Edits to a nanobody against the bacterial ribonuclease P protein

The nanobody covered a mostly helical surface on the protein component of bacterial ribonuclease P, where hydrophobic side chains lay among charged ones and histidines, with a few loop residues alongside. All structures and binding outcomes described here were predicted by computation, and none came from an assay.

Target sequence: MKKFALEKQQRIKREAEFKKIMEKGKSYADKYLVVYVLEKSSQINPLTSSSKEVTQEGESRLPRMGLSVSRRIGKAVIRNRIKRWMREVFRLHQSRLKDRMEIILIARSSAKELVDYFEMEKRILHLWGKARIVRN

Starting nanobody: QVQLQESGGGLVQPGGSLRLSCAASGSISNIYSMGWYRQAPGKQREPVAISRLGLPDYYAEPVKGRFTISRDNAQNKVYLQMNSLKPEDTAVYYCWLFRWFDPEDSWGQGTQVTVSS

Predicted complex (target, then binder):
Amino acid sequence: MKKFALEKQQRIKREAEFKKIMEKGKSYADKYLVVYVLEKSSQINPLTSSSKEVTQEGESRLPRMGLSVSRRIGKAVIRNRIKRWMREVFRLHQSRLKDRMEIILIARSSAKELVDYFEMEKRILHLWGKARIVRN
Amino acid sequence: QVQLQESGGGLVQPGGSLRLSCAASGSISNIYSMGWYRQAPGKQREPVAISRLGLPDYYAEPVKGRFTISRDNAQNKVYLQMNSLKPEDTAVYYCWLFRWFDPEDSWGQGTQVTVSS
Repeated sequence: MKKFALEKQQRIKREAEFKKIMEKGKSYADKYLVVYVLEKSSQINPLTSSSKEVTQEGESRLPRMGLSVSRRIGKAVIRNRIKRWMREVFRLHQSRLKDRMEIILIARSSAKELVDYFEMEKRILHLWGKARIVRN
Repeated sequence: QVQLQESGGGLVQPGGSLRLSCAASGSISNIYSMGWYRQAPGKQREPVAISRLGLPDYYAEPVKGRFTISRDNAQNKVYLQMNSLKPEDTAVYYCWLFRWFDPEDSWGQGTQVTVSS
């Protein structure tokens, strides 16, 4: 069963996209993480359609995520573990996010103190709730 | 706040079985994740088995196939059936839960499991 696949288009990798989201989006933070969020719904005319209407092709309603884990946080093993956890949380929970959300997730230096996936999961979910980017 | 009460720990021989139980009370709305962590002497606390709503259960590699988590959402209880116990399973086992979007998780006081001949 293909449950929570992460498509290539859902990854934010280009520096220009990072800068746009960080400049125009809103930021939220805790001790371990910073999240920037930007909604692209401004390109859709809500007055002509219901919330169920599909946008342009290639402008998927799927959320997109980029991540940043500084080399200063630690060795590659630690950084890759943090990246893996961040991607897994997004992959498993992306269906809970509002349409067309663009998210940059940044690990602060104290993120190395997170000891398992579930600590990362709860921190990310909390910030998403704080950012009001979760459905319902 | 949420209160967690564990039970079912004890002393058992290698190859034996134990069943841990945990009941949640208090502010128990919106519980997302319930499960078990353990901490052996001199080690950091680690996840053992976690039940998450809408996702498959998580099991740590050393316990896969031997431990089974189950959850009674109506009574807000979680159980850990531990079979084929080994000395390396000796630890204090903590019930743990996390509510949706709450920055704070909740922990029980722990129950000792000792596997020794």

Residues are numbered sequentially along each chain, without an antibody numbering scheme. At the start, binder P47, I50, R52 and Y58 gathered around target F118, and R52 also formed a salt bridge with target E121. In CDR1, Y32 met target H93, E121 and L125, while CDR3 spread over target R96, K122, L125, H126, G129 and V134. Each step edited the working design, the best so far, and was judged against it.

Step 1 made Y58N in CDR2, and predicted binding was greatly reduced. The tyrosine had rested against target F118, whereas the variant could not be placed reliably. A small polar amide was probably a poor substitute for ring-to-ring packing.

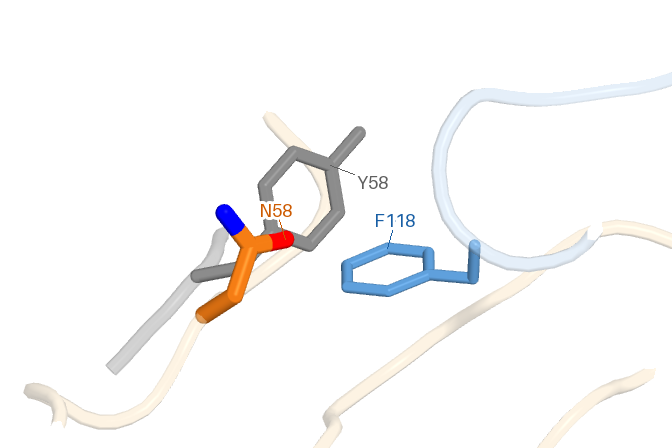
Y58N beside target F118, with the old side chain gray, the new one orange and the target's residues blue. Dashes in these pictures mark polar contacts in a single prediction; a bond that most other predictions lack is treated as absent in the text.

Step 2, Y32R+Y58H+D102E, scored far below the working design. Binder Y32 had hydrogen-bonded to target H93 and E121, Y58 had leaned on target F118, and D102 in CDR3 had only grazed target H126. No dependable complex emerged. Losing two interface tyrosines seemed the likelier cause, but the edits were not separated.

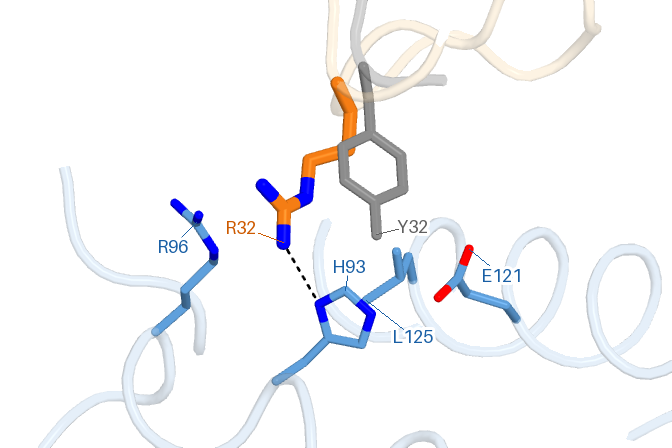
Y32R with target H93, R96, E121 and L125.

Step 3 introduced F98A in CDR3, which improved predicted binding and was kept. The phenylalanine had lain against target K122, while the alanine made no persistent contact. Elsewhere, binder L53 gained a backbone hydrogen bond to target R96. Removing the bulky ring may have let the loops settle more comfortably.

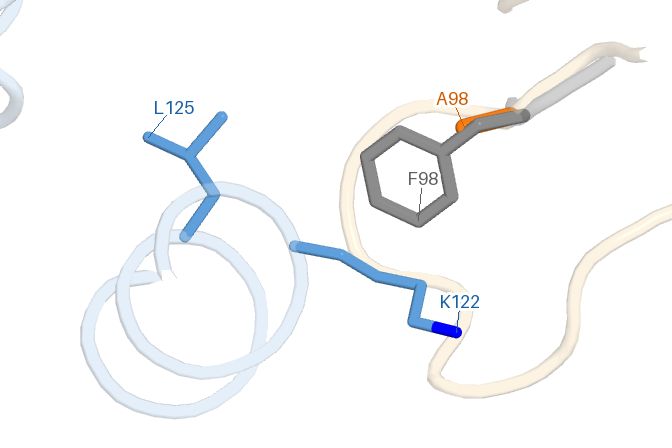
F98A near target K122 and L125.

In step 4, R52K+P56D+F101L gave a much poorer predicted binder. In CDR2, R52 had engaged target Y117, F118 and E121, and P56 had sat against target F4. In CDR3, F101 had covered target G129 and V134. The variant had no trustworthy placement, leaving the cause open. Lysine lacks arginine's flat, multiply bonding tip, aspartate would put charge beside a hydrophobic ring, and leucine has less reach than phenylalanine.

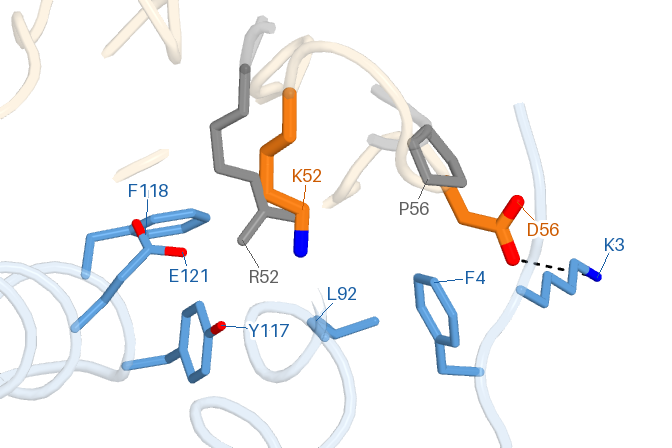
R52K and P56D with target F4, L92, Y117, F118 and E121.

Step 5, F101Y+D105S in CDR3, was predicted to be advantageous, and both edits were carried forward. Y101 retained the contacts with target G129 and V134, and added packing against target L125 and a backbone hydrogen bond to target H126. S105 replaced a salt bridge to target K122 with a hydrogen bond. The ring's broader contact may have helped, though neither edit was tested alone here.

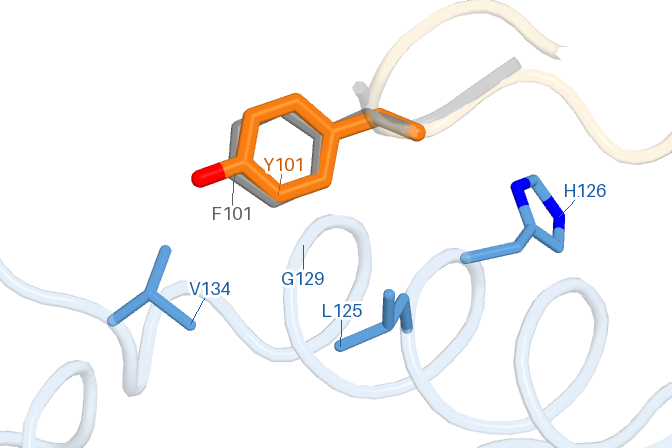
F101Y among target L125, H126, G129 and V134.

Step 6 tried D102Y+S105L, which sharply reduced predicted binding. Y102 acquired a backbone hydrogen bond to target K122, but L105 could only lean on that lysine where serine had hydrogen-bonded. Packing was also lost between binder Y32 and target H93, and between binder Y101 and target V134, suggesting that the larger side chains had shifted the loops.

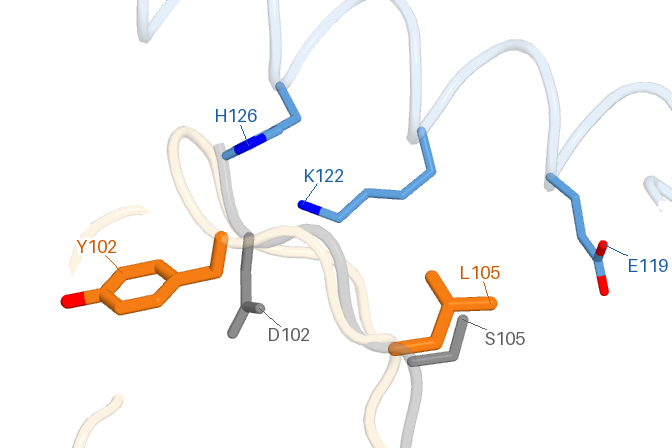
D102Y and S105L near target E119, K122 and H126.

Step 7, Y32F+A98T+D102S, was superior by the score and became the working design. F32 gave up the hydrogen bond to target H93 but packed against target E121 as well as H93 and L125. Binder A98 had by then come to rest on target K122, which T98 only brushed. S102, like the aspartate, skimmed target K122 and H126. A snugger ring at position 32 was plausible, but the gain belonged to the trio.

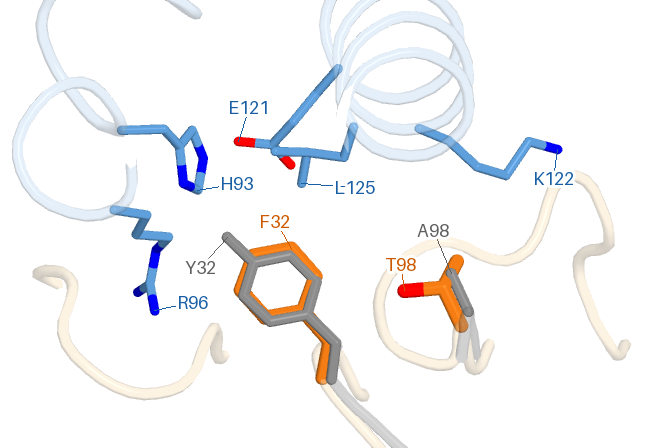
Y32F and A98T with target H93, R96, E121, K122 and L125.

With Y58W+E104D in step 8, predicted binding was essentially unchanged, and the working design stood. Tryptophan lay against target F118 as tyrosine had, and the shorter acid in CDR3 remained at the fringe of target K122. Both edits preserved the local chemistry.

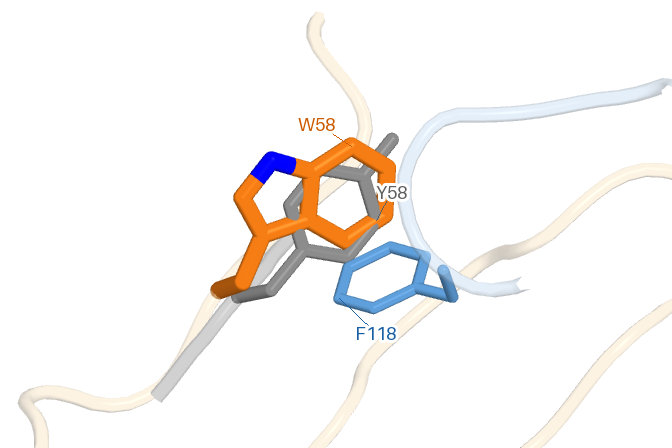
Y58W next to target F118.

Step 9, Y101F+E104G, was predicted to be severely damaging. F101 lost target L125 while keeping its other contacts, and position 104 still hardly reached target K122. Binder F32 came off target E121, and binder P103 lost its backbone hydrogen bond to target K122. Glycine may have loosened CDR3, although the missing hydroxyl could also have contributed.

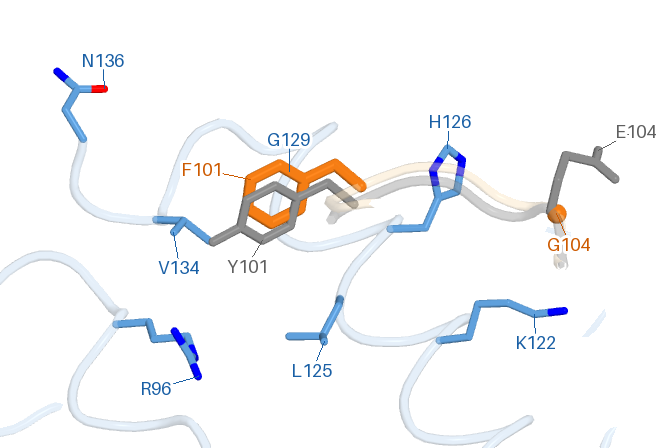
Y101F and E104G with target K122, L125, H126, G129 and V134.

Step 10 combined R52F+T98H+Y101F and was far inferior by the score. No reliable arrangement was found, so the new contacts were unknown. Phenylalanine could not have kept R52's salt bridge to target E121, and histidine returned a ring to position 98, where removing one had helped. Either might have mattered, as might altering the ring over target L125.

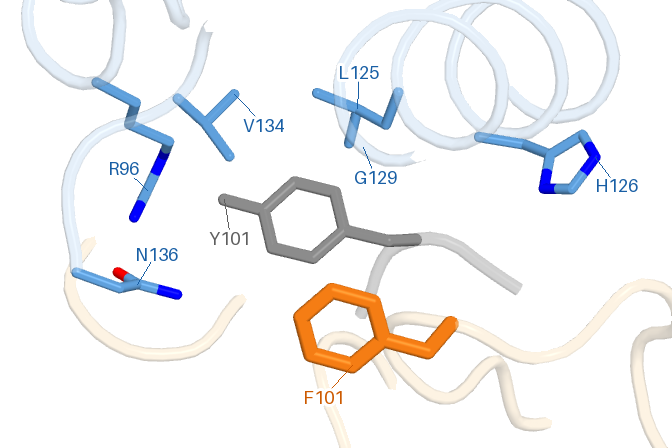
Y101F, with the variant overlaid on the earlier design's pose, near target L125, H126, G129 and V134.

In step 11, E104D alone was predicted to be tolerated, without a gain that would have kept it. Either acid made only glancing contact with target K122, so side-chain length appeared to matter little.

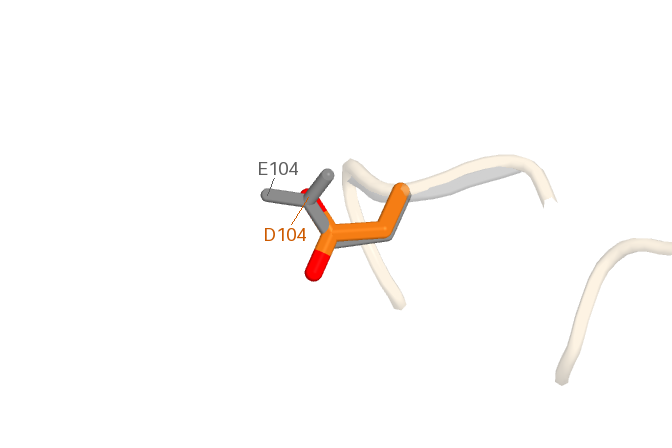
E104D, with no target residue near enough to be drawn.

Step 12, R52N+W100Y, produced a far poorer predicted binder. N52 scarcely reached target F118 and E121, forfeiting arginine's packing and salt bridge. In CDR3, Y100 held on to target R96 but lost tryptophan's contact with target L125. The backbone hydrogen bond from binder P103 to target K122 also disappeared. Both replacements were smaller, and each apparently failed to span its two partners.

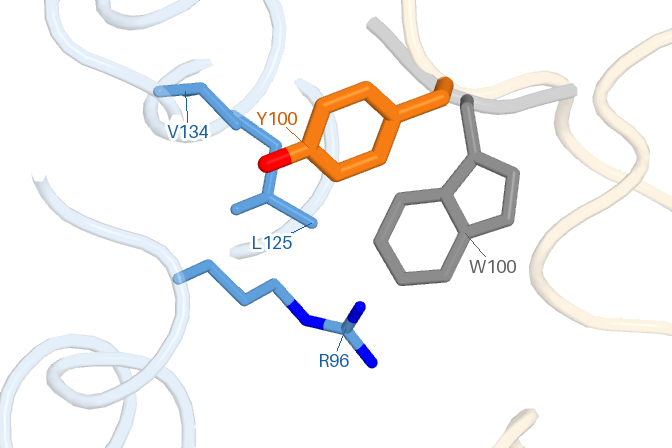
W100Y near target R96, L125 and V134.

Step 13, L53V+Y101F+S105D, scored about level with the working design and was not adopted. In CDR2, V53 made a backbone hydrogen bond to target R96, which leucine had merely brushed. F101 reproduced all of tyrosine's contacts, and D105 restored the salt bridge to target K122. The hydroxyl at position 101 thus looked dispensable in this setting, casting more suspicion on the glycine in step 9.

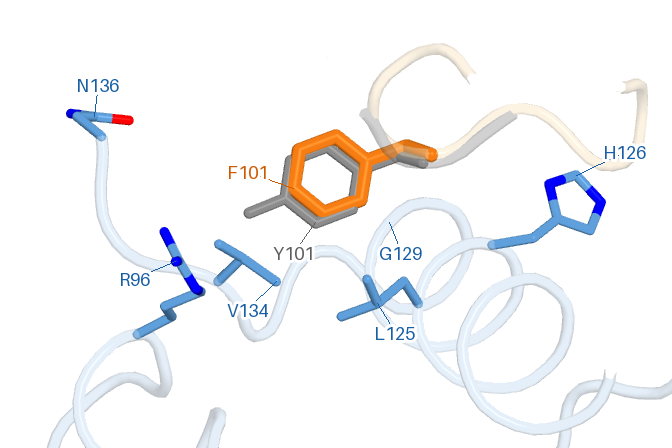
Y101F beside target L125, H126, G129 and V134.

Step 14 made I50Y+L53Q in CDR2, and predicted binding was reduced. Y50 met target F118 as isoleucine had, and Q53 stayed as marginal to target R96 as leucine. The contacts did not explain the decline.

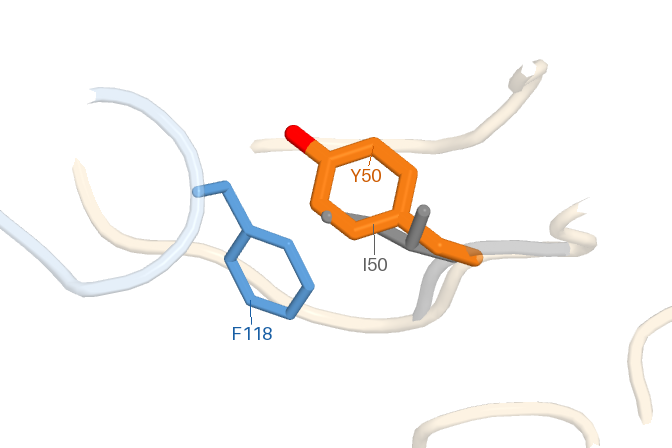
I50Y beside target F118.

Step 15, Y58W by itself, left predicted binding about the same and was not retained. The indole took over tyrosine's packing against target F118. Taken with the asparagine result, this suggested that a broad aromatic face was what counted.

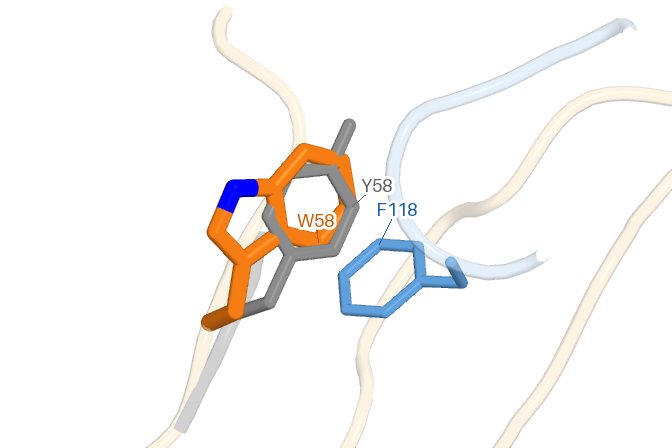
Y58W with target F118.

In step 16, D57L in CDR2 was predicted to be tolerated, and the working design stayed as it was. Neither side chain kept a steady hold on the target, which probably explained why exchanging charge for hydrophobic bulk made so little difference.

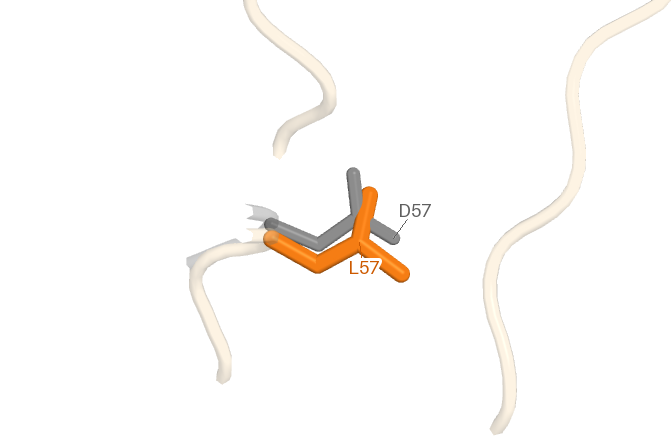
D57L, with no target residue close enough to show.

Step 17, S105D, scored on a par with the working design, so serine remained. Aspartate packed against target K122 and formed a salt bridge in place of serine's hydrogen bond. Either polar partner seemed to suit the lysine. That hinted that F101Y had driven the gain in step 5, though step 13 suggested any such advantage depended on the surrounding sequence.

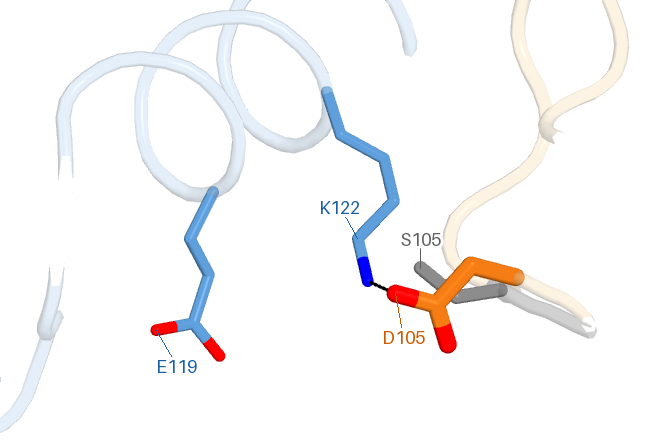
S105D near target E119 and K122.

The best design overall was the one from step 7, carrying Y32F+F98T+F101Y+D102S+D105S relative to the start. It scored far above the starting nanobody, and its interface was predicted with confidence.

Final nanobody: QVQLQESGGGLVQPGGSLRLSCAASGSISNIFSMGWYRQAPGKQREPVAISRLGLPDYYAEPVKGRFTISRDNAQNKVYLQMNSLKPEDTAVYYCWLTRWYSPESSWGQGTQVTVSS

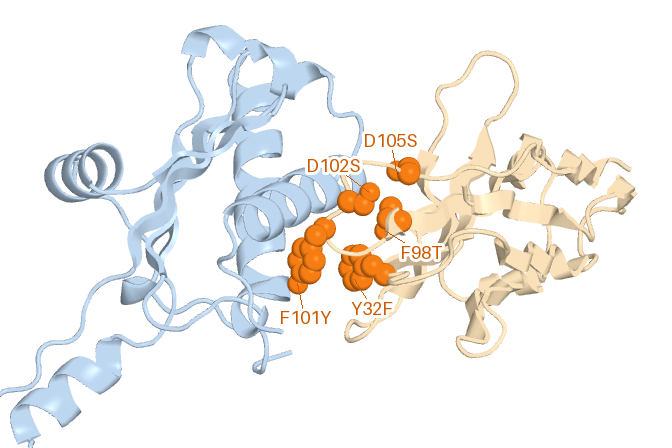
The whole final complex, with the target pale blue, the binder pale orange and the side chains that differ from the start as orange spheres.

The predictions favored a binder that enclosed target F118 with P47, I50, R52, W96 and a large aromatic, tyrosine or tryptophan, at position 58. Arginine at 52 also paired with target E121, and every variant replacing it scored far lower, though always alongside other edits. Binder Y37 on target D116, and binder L55 and P56 on target F4, completed that side. Around target L125, the favored arrangement was three aromatic binder residues: F32, W100 and Y101, with phenylalanine at 101 acceptable in one combination. Near target K122, the predictions favored a small residue at binder position 98, serine or aspartate at 105, and an intact backbone hydrogen bond from P103.

The clearest thing to avoid was a small polar residue at binder position 58, followed by a bulky ring at 98. On the weaker evidence of combined edits, the predictions also argued against large side chains at 102 and 105, glycine at 104, a smaller ring at 100, and I50Y together with L53Q.